The target is a DUF861 domain-containing protein from Vibrio sinensis. Its binding site consists mostly of strands, drawn from near the N-terminus, the middle of the chain and the C-terminal end. The binder is an 83-residue minibinder. All structures and outcomes described here are computed predictions, not experimental measurements.

Target sequence: MMRFGEIEMEPPPGECRVAEAACSENAQSMTGGWAFFHECNIAWRVKYDEFIFVLDGEFILEFDCDKESRKLIAQRGDVVFIPENTLLKYKGKNCTVFYALAPANWKEASKFVSFLDFK

Starting binder: EVLLMYDRLRIVENEDGSKELQSRDEGSDDWEVVLSEKDEEVDNVIIQFQGDESLAREVAKVLNATPMFFSDGSVQIFLPRRR

In the starting model, the binder's fifth strand, including Asn44, Ile46 and Gln48, pairs through backbone hydrogen bonds with target Lys111, Val113 and Phe115. Binder Phe69 and Ser71 pair with another strand, at target Cys16 and Val18. Each design is made from, and compared with, the best one so far, called the template.

The D43S/L63F design is predicted to associate with the target about as readily as the template, which stays unchanged. Binder loop residue Asp43 forms a salt bridge with target Lys47, whereas serine only grazes target residues 109 to 111. Binder position 63, in the helix, makes no lasting contact either way. The salt bridge therefore looks dispensable here.

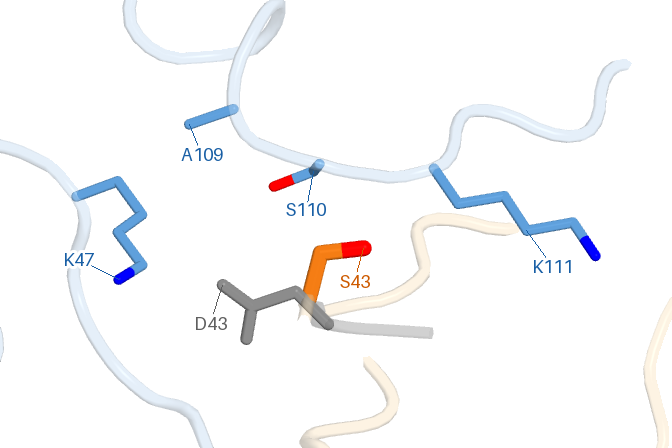
D43S, with the old side chain in gray, the new in orange, and target Lys47, Ala109, Ser110 and Lys111 in blue. In every panel, a dashed line is a polar contact in that particular model; the discussion ignores those that don't recur across predictions.

When M68I/F70E is applied, predicted binding holds steady, and neither edit is kept. On the binder's sixth strand, Ile68 retains methionine's contacts with target Cys16 and Ile42 and adds Val18. Binder Glu70 trades packing against target Val18 and Glu20 for a salt bridge to Lys107. Gains and losses may cancel.

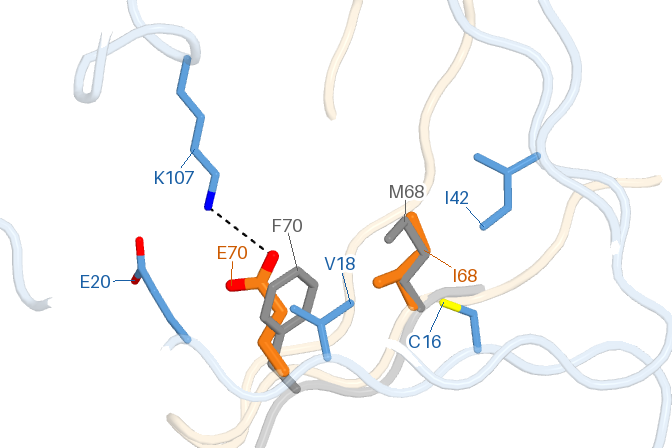
M68I/F70E beside target Cys16, Val18, Glu20, Ile42 and Lys107.

Modelled with the target, Q48E/T66N seems no different as a binder, so the template stands. Binder Glu48 preserves the strand pairing and the contact with target Phe112, and now touches and hydrogen bonds to Ser114. In a binder loop, Asn66 keeps threonine's contacts with target Ile42 and the Asn41 backbone while adding packing against Asn41. Extra contacts need not mean a better design.

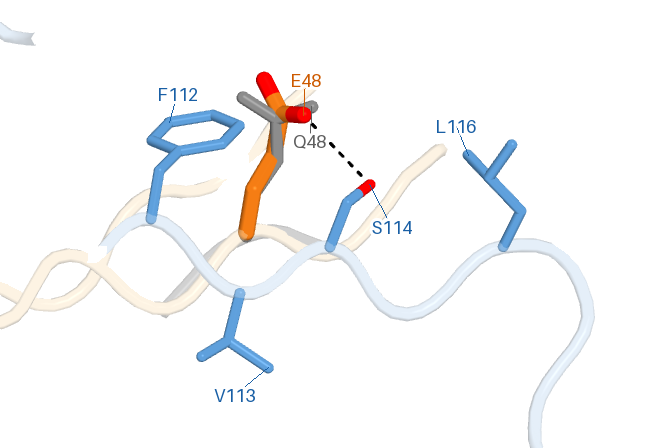
Q48E beside target Phe112, Val113, Ser114 and Leu116.

V45A/D52N shifts predicted binding favorably and becomes the template. Binder position 45, on the fifth strand, only brushes the target as either valine or alanine. Binder loop residue 52 goes from grazing target Lys119 to hydrogen bonding with the Phe118 backbone, and nearby, binder Gln48 and Gln50 gain bonds to target Ser114 and Asp117, respectively. Asparagine can donate a side-chain hydrogen bond where aspartate cannot, which may secure the target's tail, although neither edit is tested alone.

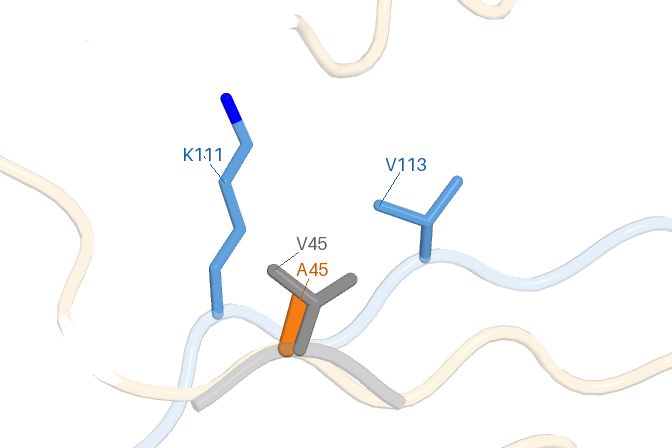
V45A beside target Lys111 and Val113.

Relative to the template, D7Y/Q48G is predicted to disfavor complex formation and is dropped. Binder Gly48 maintains the backbone pairing but has no side chain to meet target Phe112 or Ser114. Binder Tyr7, in a loop, loses aspartate's faint contact with target Lys119. The missing side chain at 48 is the likelier cause, suggesting that this position supplies more than strand pairing.

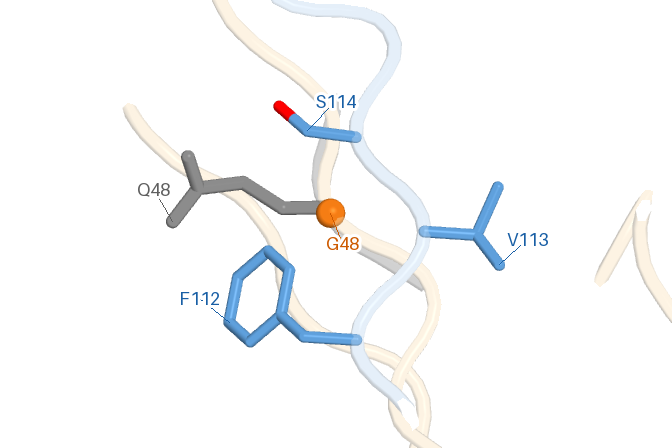
Q48G beside target Phe112, Val113 and Ser114.

With Y6Q/P80I in place, the binder is expected to bind about the same, and the template is retained. Binder loop residue 6 exchanges packing against target Lys119 for a hydrogen bond to its backbone. On the binder's seventh strand, Ile80 rests on target Ala43 and Trp44 just as proline does, so either nonpolar residue seems to serve.

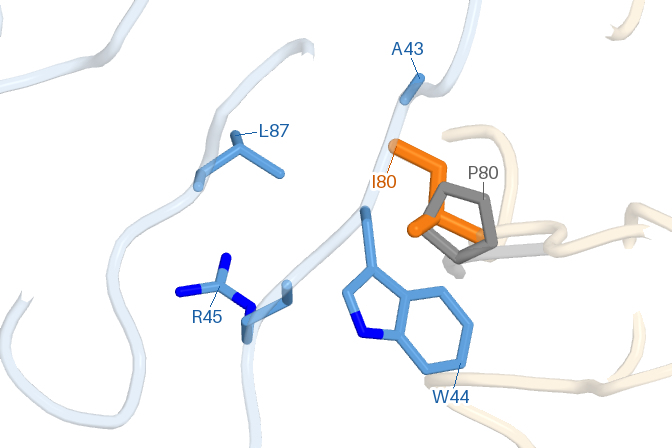
P80I beside target Ala43, Trp44, Arg45 and Leu87.

The L35I/L79V design is predicted to associate less readily and is set aside. On the binder's fourth strand, residue 35 moves its contact from target Lys111 to Val113. Binder residue 79 hardly reaches target Trp44 in either form, but its neighbor Pro80 loses contact with that ring. Both new side chains branch close to the backbone, which might disturb local packing.

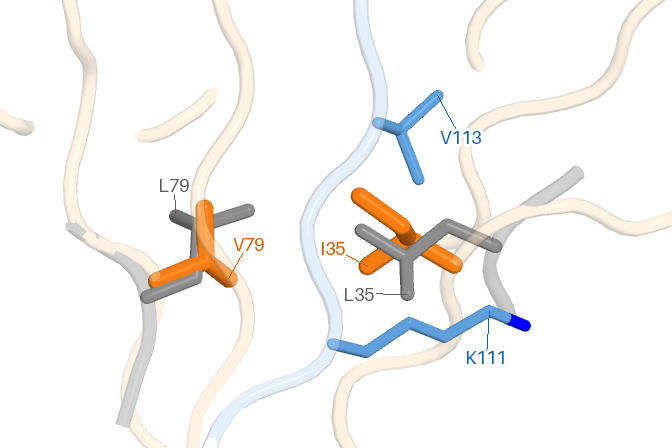
L35I/L79V with target Lys111 and Val113.

When S23Q/Q76N is applied, binding is expected to weaken, so the edits are discarded. Both binder strand positions are peripheral: residue 23 still skims target Phe115 but no longer Phe118, and residue 76 loses its slight touch on target Lys107. Elsewhere, binder Gln48 lets go of target Ser114, and binder Asn44 of target Ser110. The edited residues' own contacts do not explain the result.

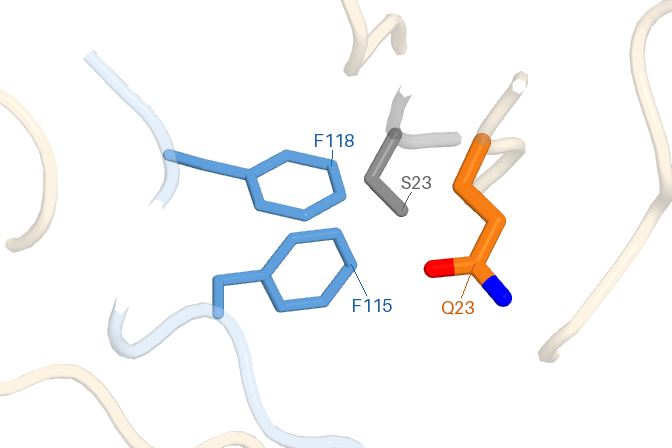
S23Q beside target Phe115 and Phe118.

L9F/V34W is modelled as a weaker binder and is not kept. On the binder's second strand, Phe9 meets target Phe115 and Phe118, as leucine does. On its fourth, Trp34 retains valine's contacts with target Lys111 and Val113 and adds Phe115. However, binder Gln48 loses target Ser114, and binder Gln50 loses its backbone bond to target Phe115. The larger rings may nudge the target strand away from its partner.

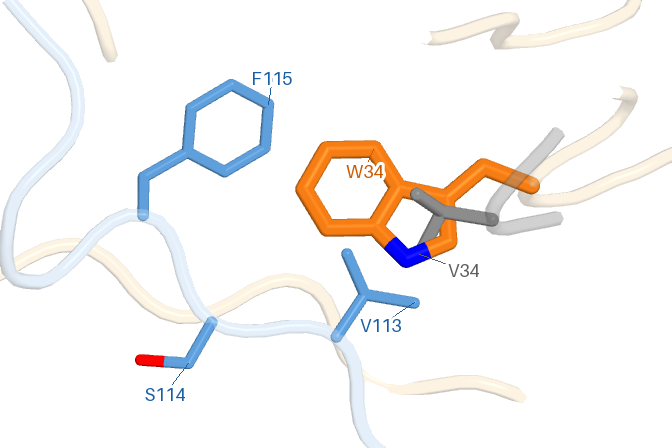
V34W beside target Val113, Ser114 and Phe115.

N44D/G51K shifts predicted binding sharply for the worse and is rejected. In the template, binder Asn44 lies against target Trp44 and Ser110 and hydrogen bonds to the Arg45 backbone, while binder Gly51, in a loop, grazes target Asp117. The variant cannot be placed reliably on the target, so its contacts are unknown. Losing either the amide's hydrogen-bond donor or glycine's flexibility could be responsible.

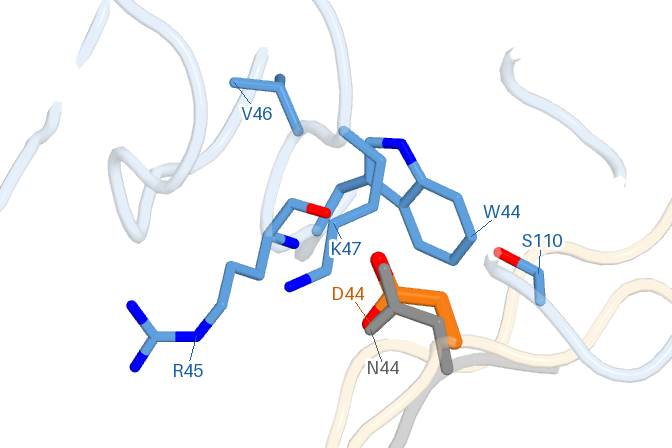
N44D, laid onto the template's pose, beside target Trp44, Arg45, Val46, Lys47 and Ser110.

Relative to the template, L35N/I47Y disfavors the computed complex and goes no further. Binder Asn35 gives up leucine's contact with target Lys111, perhaps because a short polar group is a poor partner for lysine's hydrocarbon stem. Binder Tyr47, on the fifth strand, adds target Val113 to the existing Phe115 contact, yet the hydrogen bonds to target Ser114 and Asp117 disappear.

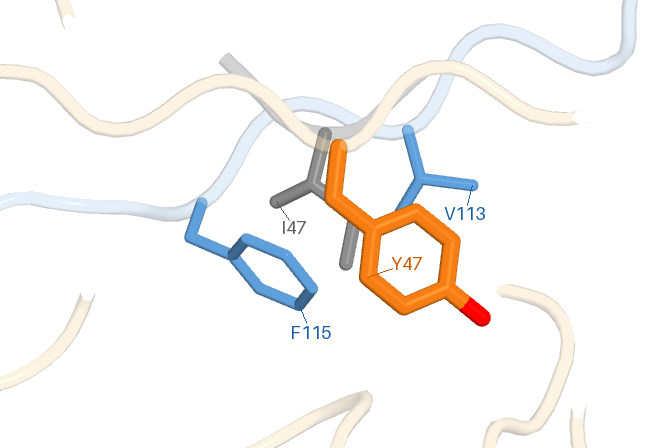
I47Y beside target Val113 and Phe115.

With N44S/F49Y in place, the binder is expected to bind worse, and the template stands. Binder Ser44 scarcely reaches target Trp44 and lacks asparagine's bonds to target Arg45 and Lys111. Farther along the strand, binder Tyr49 loses phenylalanine's contact with target Phe115, and the binder shifts on the target. Serine may be too short, or the added hydroxyl may suit a nonpolar patch poorly.

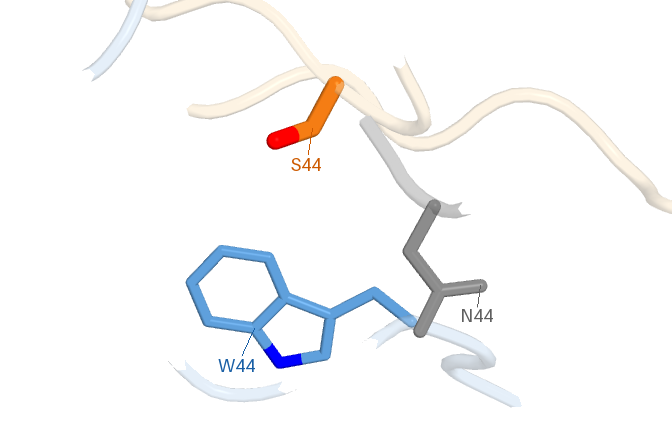
N44S beside target Trp44, with the old binder laid onto the new pose.

The Q50R/F70M design is predicted to associate more readily and becomes the template. Binder Arg50 keeps the backbone bonds to target Phe115 and Asp117 but loses the Leu116 contact, while binder Met70 covers target Val18 and Glu20 as phenylalanine does. The visible gain lies elsewhere, as binder Asp7 and Arg8 form backbone bonds with target Lys119. A better-held target terminus may explain the improvement, but neither edit can be singled out.

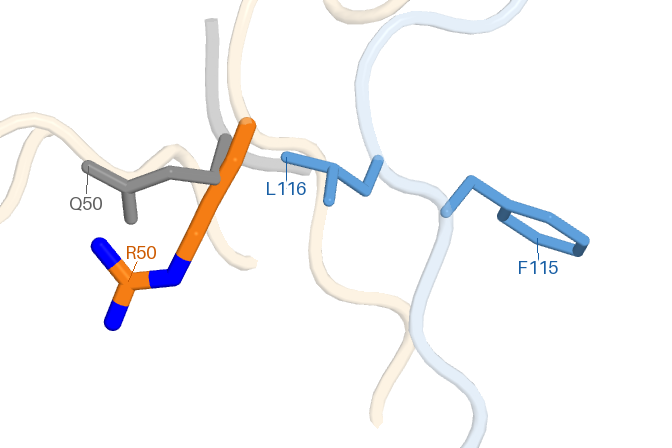
Q50R beside target Phe115 and Leu116.

When I46A/Q76E is applied, predicted binding weakens, and the edits are dropped. Binder Ile46 nestles among target Trp44, Trp106, Lys107, Ser110 and Phe112. Alanine keeps the strand pairing but, of these, reaches only Phe112. Binder Glu76 gains a salt bridge to target Lys107, which apparently cannot make up for underfilling this aromatic pocket.

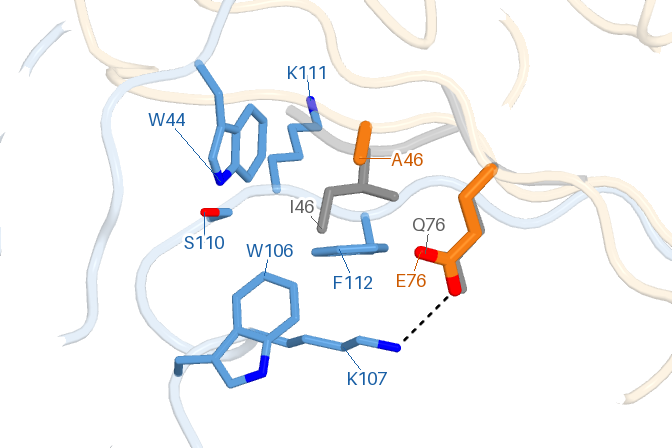
I46A/Q76E among target Trp44, Trp106, Lys107, Ser110, Lys111 and Phe112.

N44Q/A45Y is modelled as about an equal binder, leaving the template unchanged. Binder Gln44 preserves the contact with target Trp44 and the bonds to Arg45 and Lys111, suggesting that a longer amide can do the same job. Binder Tyr45 lies against target Lys111 and Val113, more contact than alanine makes, but binder Val34 and Leu35 lose their hold on that lysine.

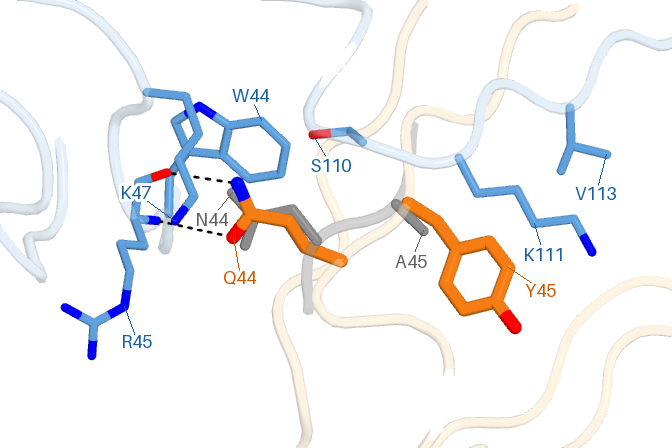
N44Q/A45Y among target Trp44, Arg45, Lys47, Ser110, Lys111 and Val113.

L35I/N52S, placed in the template, causes a large drop in predicted binding and is discarded. Binder Ile35 keeps target Val113 but again loses Lys111. Binder Ser52 lacks asparagine's bond to the target Phe118 backbone, and the backbone bonds to target Lys119 also vanish. The fall exceeds that of L35I/L79V, hinting that releasing the target's tail is costly, although the templates differ.

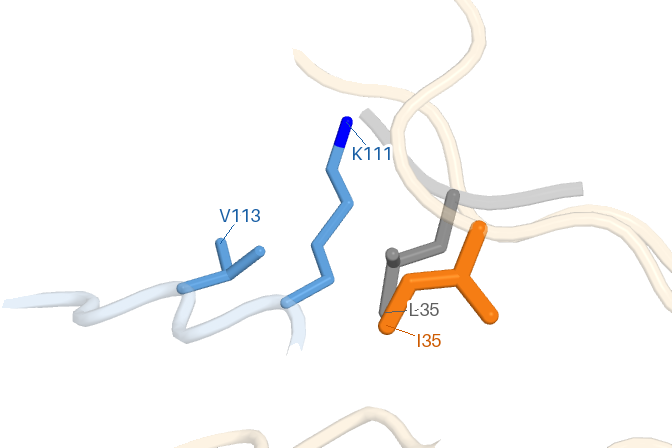
L35I beside target Lys111 and Val113.

Relative to the template, N44M/F69W is predicted to disfavor complex formation strongly and is rejected. Binder Met44 still touches target Trp44 but loses the bond to Arg45, and its backbone pairs with target Phe112 and Ser114 instead of Lys111. This suggests that the strands slip out of register, and contacts with target Lys119 are lost too. Binder Trp69 keeps its strand pairing and adds packing and a hydrogen bond with target Glu15, making methionine the likelier cause.

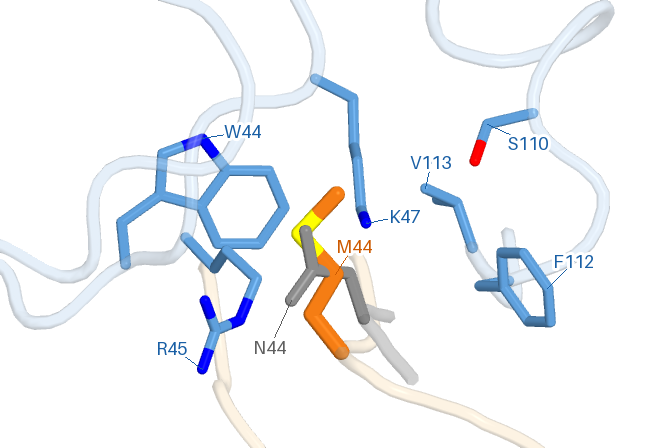
N44M among target Trp44, Arg45, Lys47, Ser110, Phe112 and Val113.

With Q48E/M68I in place, the binder is expected to bind better, and both edits are kept. Binder Glu48 reproduces glutamine's contacts, including the bond to target Ser114. Binder Ile68 adds target Val18 to Cys16 and Ile42, and binder Arg50 now rests against target Leu116. Fuller nonpolar packing may be the reason. Each edit appears earlier in a pair that brings no gain, so the benefit seems to depend on the surrounding sequence.

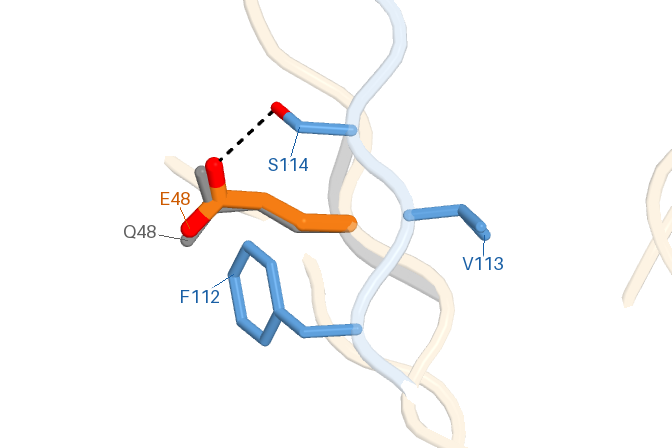
Q48E beside target Phe112, Val113 and Ser114.

The best design overall carries V45A/Q48E/Q50R/D52N/M68I/F70M. It is predicted to bind far better than the starting binder, and its interface is modelled with confidence.

Final binder: EVLLMYDRLRIVENEDGSKELQSRDEGSDDWEVVLSEKDEEVDNAIIEFRGNESLAREVAKVLNATPIFMSDGSVQIFLPRRR

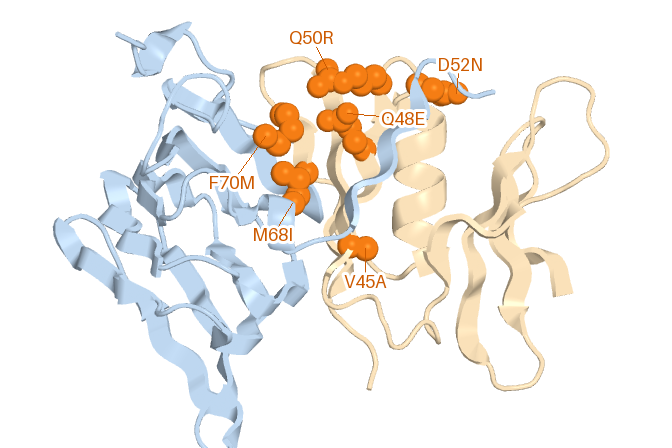
The whole final complex, with the target in pale blue, the binder in pale orange and the side chains that differ from the start as orange spheres.

The predictions favor a binder whose fifth strand pairs with the target's C-terminal strand and supports it with suitable side chains. That means an amide, asparagine or glutamine, at binder position 44 to bond with the target Arg45 backbone, a sizable hydrophobe such as isoleucine at 46 to fill the aromatic pocket, and glutamate or glutamine at 48 to reach target Phe112 and Ser114. They also favor holding the target's tail through binder Asn52 and the backbone of binder residues 7 and 8. Binder Leu35 suits target Lys111, and the nonpolar binder residues Ile68 and Met70 suit the patch around target Val18.

Because the edits come in pairs, these preferences remain inferences. Salt bridges to target Lys47 or Lys107 appear to matter less than packing and backbone bonds. The changes the predictions argue against are shrinking binder residues 46 or 48, replacing binder Leu35 with isoleucine or asparagine, removing the amide at binder positions 44 or 52, and crowding target Phe115 with larger aromatic side chains.